Biochemist: The target is a CdiI immunity protein domain-containing protein from Oceanospirillales, possibly just one domain of it, and the binder is a 69-residue minibinder.

Target sequence: MIIEEPLGRILDIYCDVNSLDLVNNISENLKGYDEVKLKQQLRDAIENDSISTKSYEIVTGEEYESQEDLKAWFVELWEIIFKTKYSDKL

Starting binder: NLSDAEIDAIMAEADRIMEEGIAALKNDPDMENDPEYIRLKARYPHGDLRGLMKYPWRKLVRERIAAAQ

Predicted starting complex, target first:
Amino acid sequence: MIIEEPLGRILDIYCDVNSLDLVNNISENLKGYDEVKLKQQLRDAIENDSISTKSYEIVTGEEYESQEDLKAWFVELWEIIFKTKYSDKL
Amino acid sequence: NLSDAEIDAIMAEADRIMEEGIAALKNDPDMENDPEYIRLKARYPHGDLRGLMKYPWRKLVRERIAAAQ
């Protein structure tokens, strides 16, 4: 798997380049996902570049020119999913 | 297991195929009447041409990666 579950599945379903309107539905559809692991995975992607722009494009079709642009998107995605500002502090 | 260089080569070839297809469709004054474009747009109403072409692009890339493993 290019990106490990549950984050990989969330990205594939809701963040597809052709269906970006679905991003706003994620927070209402978290039932059945491991939310603790999802938070850990997204934090790791933001802090440690665990998901490259290449891996992201293969999963979603969305192009990012830099890891910095992708990181900014993951910060936005955190706030969309969890309804709270991203903090690198626990 | 594929190296970064092998993945880059796969993606570059897929990019070339996609860009040629996009260019051909952009030069077609009847693109919006193309049955395949209509079908893709109906399924993905928020997709633009480049985004729609990422569907076959991703399929090709994933197939090539799987075949190389």

What is the site like?

Structural biologist: It is largely acidic, with target D12, D16, E57 and E63 alongside hydrophobic V17 and I58, polar N18 and basic K54. The binder meets it mainly through helix 3, helped by helix 1 and a loop. All structures and binding effects here are computed, and none is measured.

Biochemist: Is S3T/L49P predicted to weaken binding?

Structural biologist: Yes, greatly. Neither binder residue has a steady target contact beforehand, yet the variant cannot be placed reliably. Proline may disturb helix 3, though its effect cannot be separated from the loop mutation S3T. The starting design remains the parent, the best so far on which each variant builds.

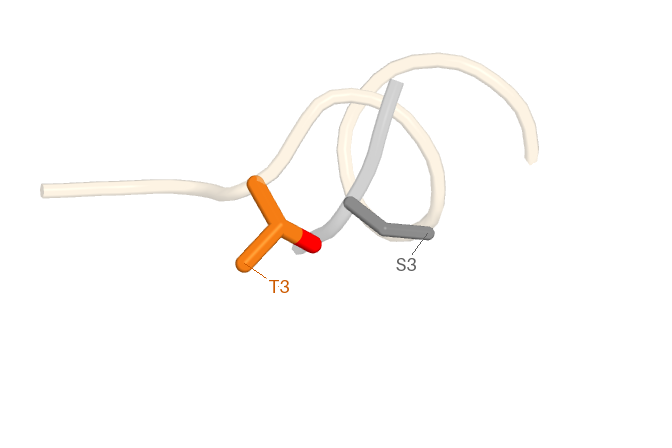
S3T is shown with the old side chain gray and the new one orange; target residues, blue in other close-ups, are too distant to appear. In every panel, a dashed line is a polar contact in that particular model; the discussion ignores those that don't recur across predictions.

Biochemist: Is the binder improved by Y44L/R50P?

Structural biologist: It appears not; predicted binding worsens sharply. In the parent, loop residue Y44 rests against target N18, and R50 forms a salt bridge with target E63. No convincing complex emerges afterward, perhaps because the pair removes a ring and a charge while putting proline into helix 3.

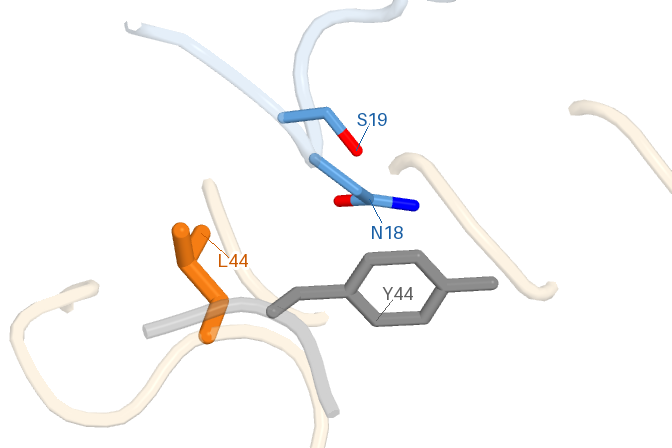
Y44L is shown with target N18 and S19.

Biochemist: Would R58W/R62L bind better or worse than the parent?

Structural biologist: Far worse, by prediction. These helix 3 arginines pair with target D16 and D12, respectively, and hydrogen-bond to the target backbone from I58 to T60. Hydrophobic replacements cannot supply those salt bridges, which may explain why the variant has no dependable placement.

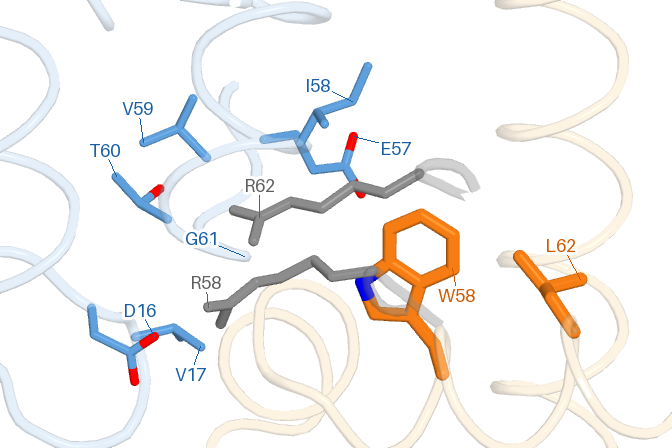
R58W/R62L is overlaid on the parent's pose, beside target D16, V17 and E57 through G61.

Biochemist: What affinity change is expected for R58Q/V61L?

Structural biologist: A large decrease, with no clear binding arrangement. Glutamine lacks the charge that binder R58 offers target D16, while leucine enlarges the side chain lying against target I58. Either could be responsible.

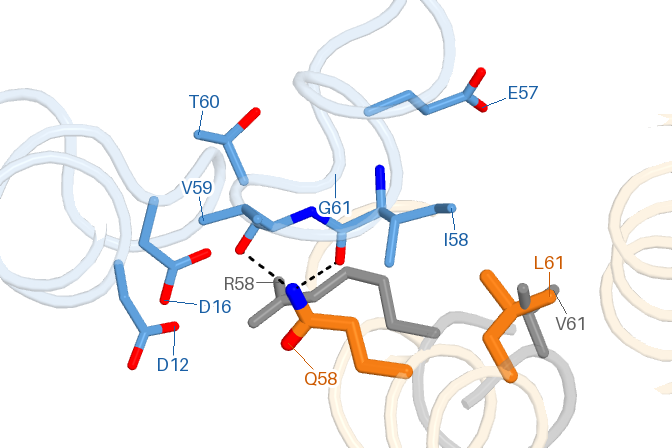
R58Q/V61L is shown with target D12, D16 and E57 through G61.

Biochemist: Does H46Y/V61A weaken binding?

Structural biologist: Yes, severely in the prediction. Binder loop residue H46 only grazes target N18 and D21, whereas V61 sits against target I58. Alanine may leave that hydrophobic contact unfilled, but the variant's placement is uncertain and the tyrosine could also contribute.

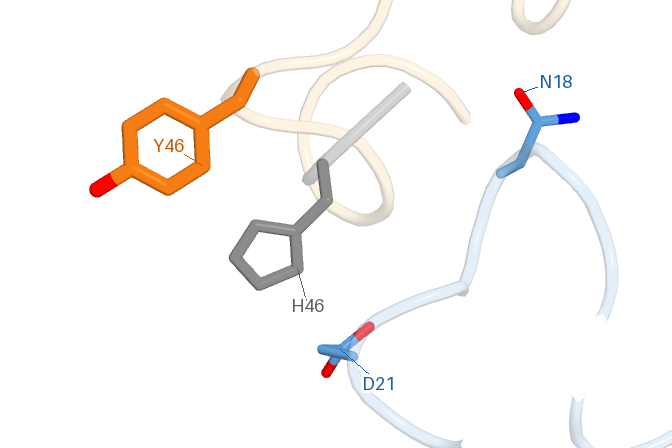
H46Y is overlaid on the parent's pose, beside target N18 and D21.

Biochemist: Does R50K/K54A improve the binder?

Structural biologist: Apparently not; modelled binding is much poorer, and the complex is ill defined. Binder K54 lies against target V17 and G61 and forms salt bridges with target E57 and E63. R50K keeps a positive charge for E63, so losing the long lysine at 54 seems the likelier cause.

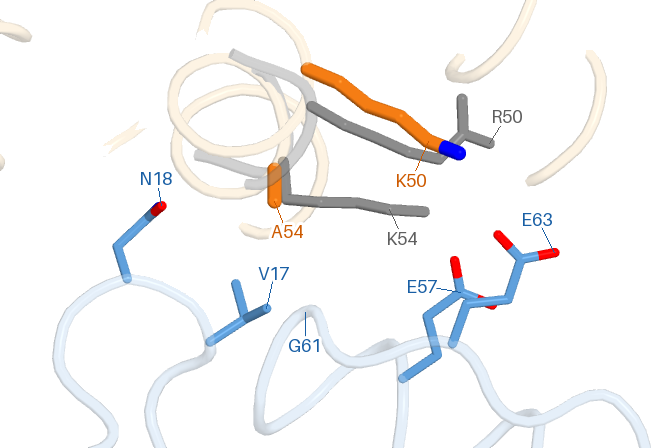
R50K/K54A is shown with target V17, N18, E57, G61 and E63.

Biochemist: Would G51N/R58K bind better or worse than the parent?

Structural biologist: Better, according to the prediction. In helix 3, N51 keeps glycine's backbone hydrogen bond to target N18 and adds contact with target V17. Binder K58 retains the salt bridge to target D16, while its hydrogen bond shifts from the backbone of target T60 to V59. Binder L52 loses its backbone hydrogen bond to N18. Added packing with the charge preserved may outweigh that loss, though neither mutation can take sole credit. This becomes the parent.

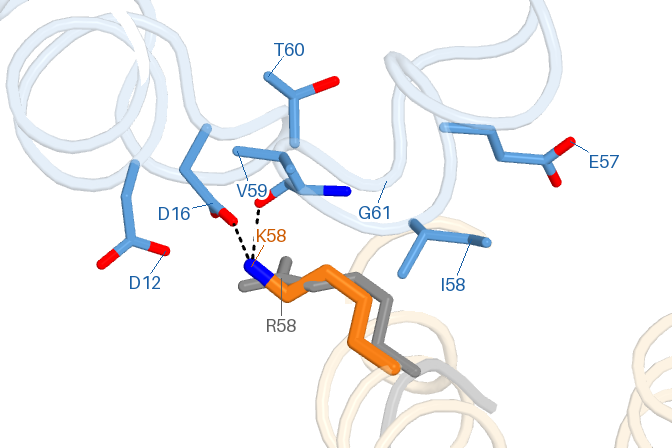
R58K is shown with target D12, D16 and E57 through G61.

Biochemist: How is affinity expected to change with L52A/V61I?

Structural biologist: It decreases. Binder position 52 still only brushes target N18, and I61 meets target I58 as valine does. Binder K54 gains a hydrogen bond to the backbone of target G61, and binder D15 no longer sits near the like charge of target E57. Both shifts look favorable, so the contacts do not explain the decline.

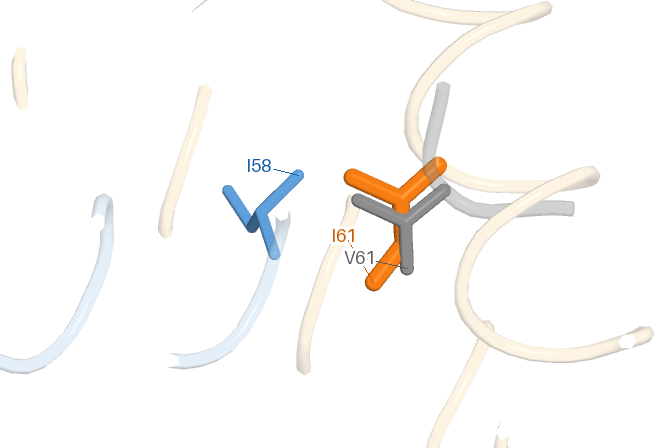
V61I is shown with target I58.

Biochemist: Is the binder improved by Y44F/K59Q?

Structural biologist: It appears so; predicted binding strengthens. F44 rests against target N18 as tyrosine does, suggesting that the hydroxyl is dispensable. Binder position 59, in helix 3, has no steady target contact before or after. The contacts leave the gain unexplained, and both mutations pass into the new parent.

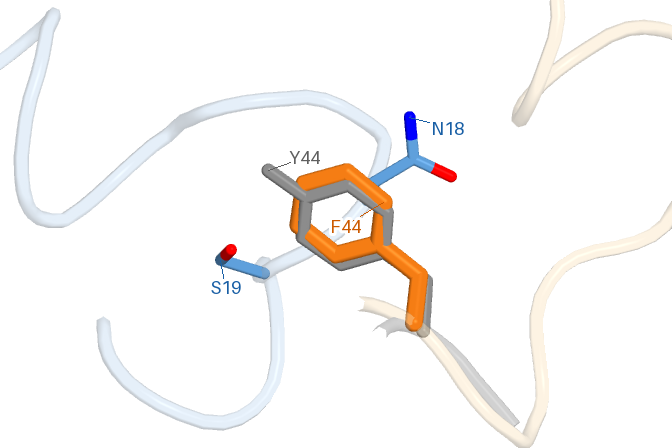
Y44F is shown with target N18 and S19.

Biochemist: Would L25F/D28N bind better or worse than that parent?

Structural biologist: Neither; the prediction is about the same. Binder positions 25, in helix 1, and 28, in a loop, make no lasting target contact in either design, which fits a neutral result. The parent stays.

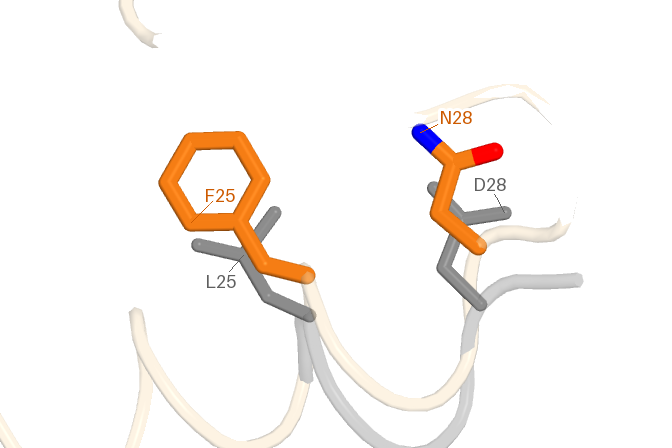
L25F/D28N is shown with no target residue near enough to draw.

Biochemist: What is the expected affinity change for K54D/I65T?

Structural biologist: A steep decrease, with no reliable complex. Aspartate puts a negative charge where binder K54 pairs with target E57 and E63, probably turning attraction into repulsion. Further along helix 3, threonine offers less hydrophobic surface where I65 meets target I2.

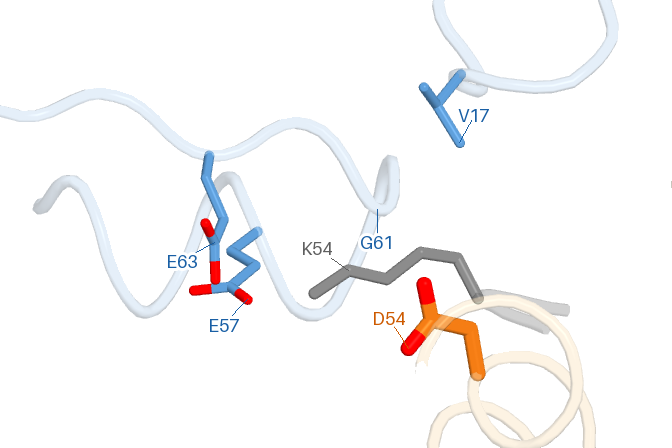
Binder K54D is shown with target V17, E57, G61 and E63.

Biochemist: Does D8W/R62Y weaken binding?

Structural biologist: Yes, computed binding falls heavily. In the parent, D8 in helix 1 pairs with target K54, and R62 engages target D12 and the backbone of I58 and V59. Bulky neutral rings can make neither salt bridge, plausibly why the variant finds no settled position.

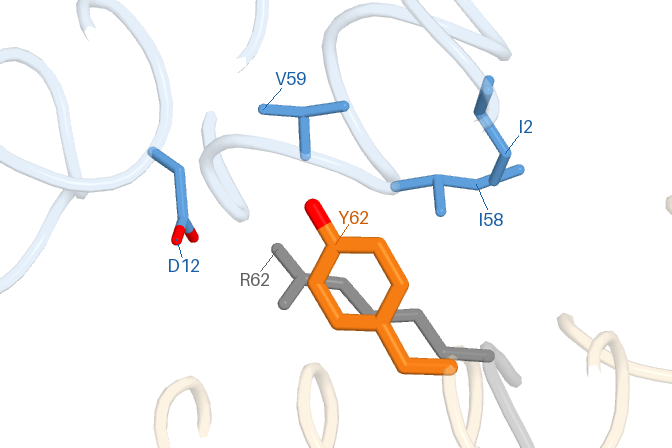
R62Y is shown with target I2, D12, I58 and V59.

Biochemist: Is N51L/Y55A an improvement?

Structural biologist: It appears not; predicted binding is far worse. Binder L51 only skims target V17 and N18, losing asparagine's packing and backbone hydrogen bond. Position 55, also in helix 3, stays at the fringe of N18. Leucine may fit this partly polar spot poorly, although removing the tyrosine ring could matter too.

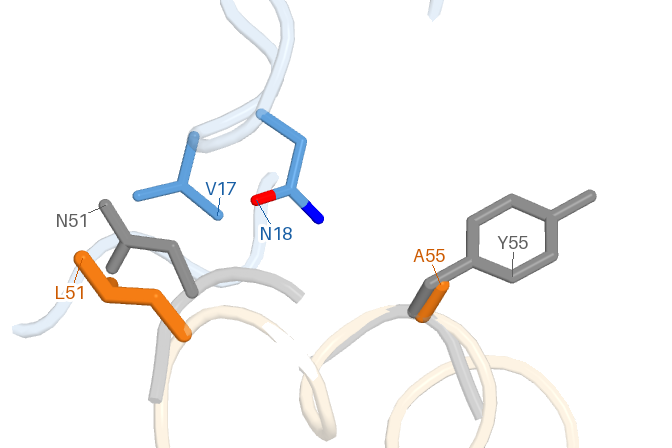
N51L/Y55A is shown with target V17 and N18.

Biochemist: Would L52D/Y55W bind better or worse than the parent?

Structural biologist: Much worse in the model, with no trustworthy placement. Both original binder residues make only glancing contact with target N18, so lost contacts explain little. An added negative charge near an acidic site, or tryptophan's bulk, might be the difficulty.

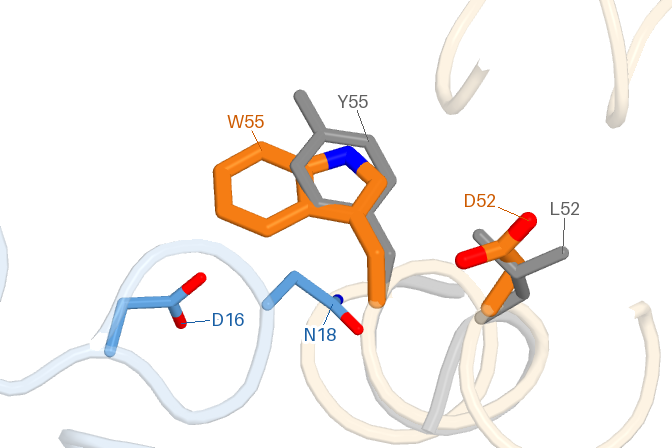
L52D/Y55W is shown with target D16 and N18.

Biochemist: What should we expect of affinity with M11Y/N51Y?

Structural biologist: A large predicted drop. Binder M11, in helix 1, nestles against target K54 and I58, while N51 fits beside target V17 and N18. Tyrosine may be too bulky at either spot, but the variant's arrangement is too uncertain to tell.

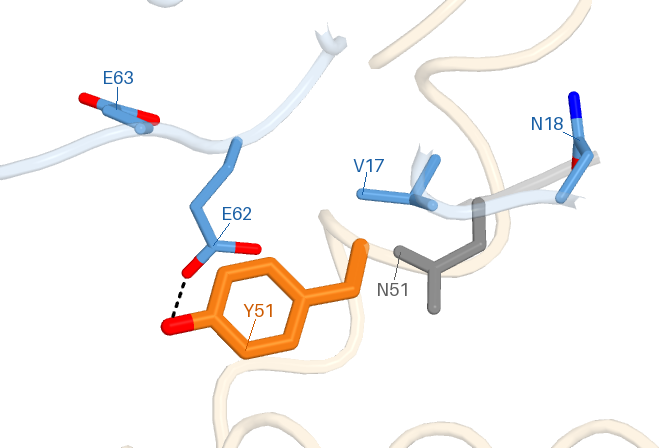
N51Y is shown with target V17, N18, E62 and E63.

Biochemist: Does D8L/Y55L weaken binding?

Structural biologist: Yes, it is predicted to. Binder L8 still contacts target K54 but cannot form aspartate's salt bridge. L55 lightly brushes target D16 and N18, much as tyrosine brushes N18. The lost charge pair is a plausible cause, though it is not isolated here.

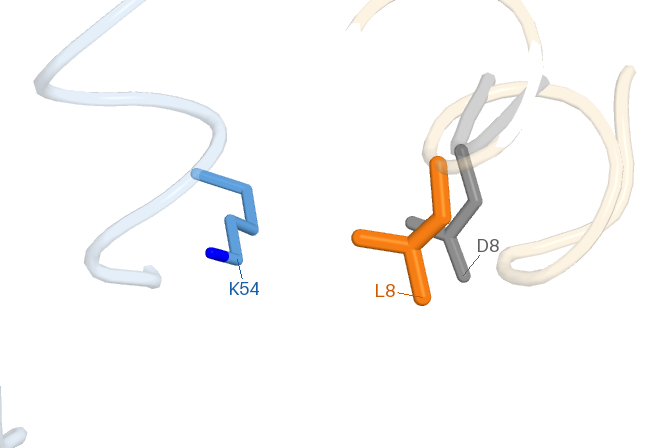
D8L is shown with target K54.

Biochemist: Is the binder improved by I7Y/F44M?

Structural biologist: Apparently not; modelled binding worsens greatly. In helix 1, I7 leans on target K54, whereas Y7 only grazes target I2 and I58. Binder M44 keeps the contact with target N18. The lost packing at position 7 may be responsible, but methionine could also be a poor substitute for the ring.

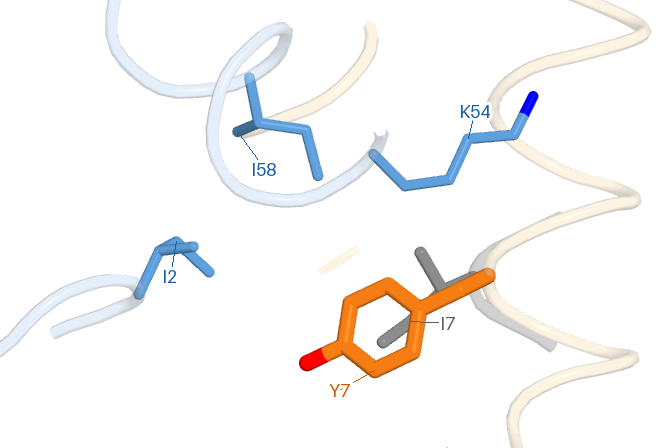
I7Y is shown with target I2, K54 and I58.

Biochemist: Which design comes out best overall?

Structural biologist: The one carrying Y44F/G51N/R58K/K59Q, which is predicted to bind far better than the starting design.

Final binder: NLSDAEIDAIMAEADRIMEEGIAALKNDPDMENDPEYIRLKARFPHGDLRNLMKYPWKQLVRERIAAAQ

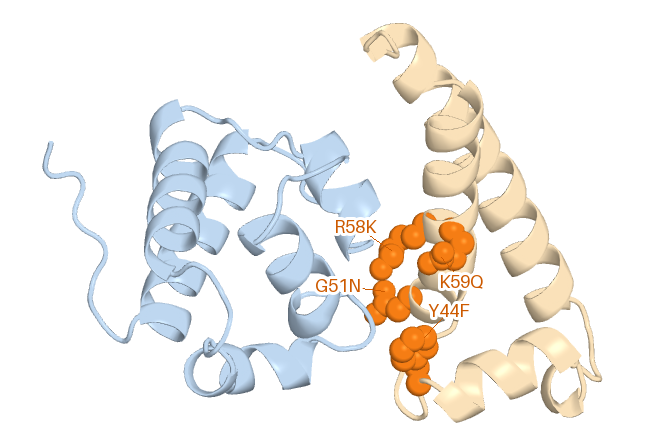
The final complex is shown with the target pale blue, the binder pale orange and side chains that differ from the start as orange spheres.

Biochemist: What does this target want from a binder?

Structural biologist: The predictions favor long, positive side chains along helix 3: binder K54 for target E57 and E63, K58 for target D16, and R62 for target D12. The latter two also hydrogen-bond to the target backbone. On helix 1, acidic D8 complements target K54.

They also favor closely fitted packing. Binder M11, W57 and V61 surround target I58, binder I7 meets target K54, and binder I65 meets target I2. At the target's V17 and N18 loop, the preferred design offers a compact asparagine at 51 and an aromatic ring at 44.

Because the mutations come in pairs, individual preferences remain inferences. Still, the predictions argue against removing or reversing those charges, putting proline into helix 3, resizing V61, adding an acid at 52, or placing bulky rings at binder positions 7, 8, 11 and 51.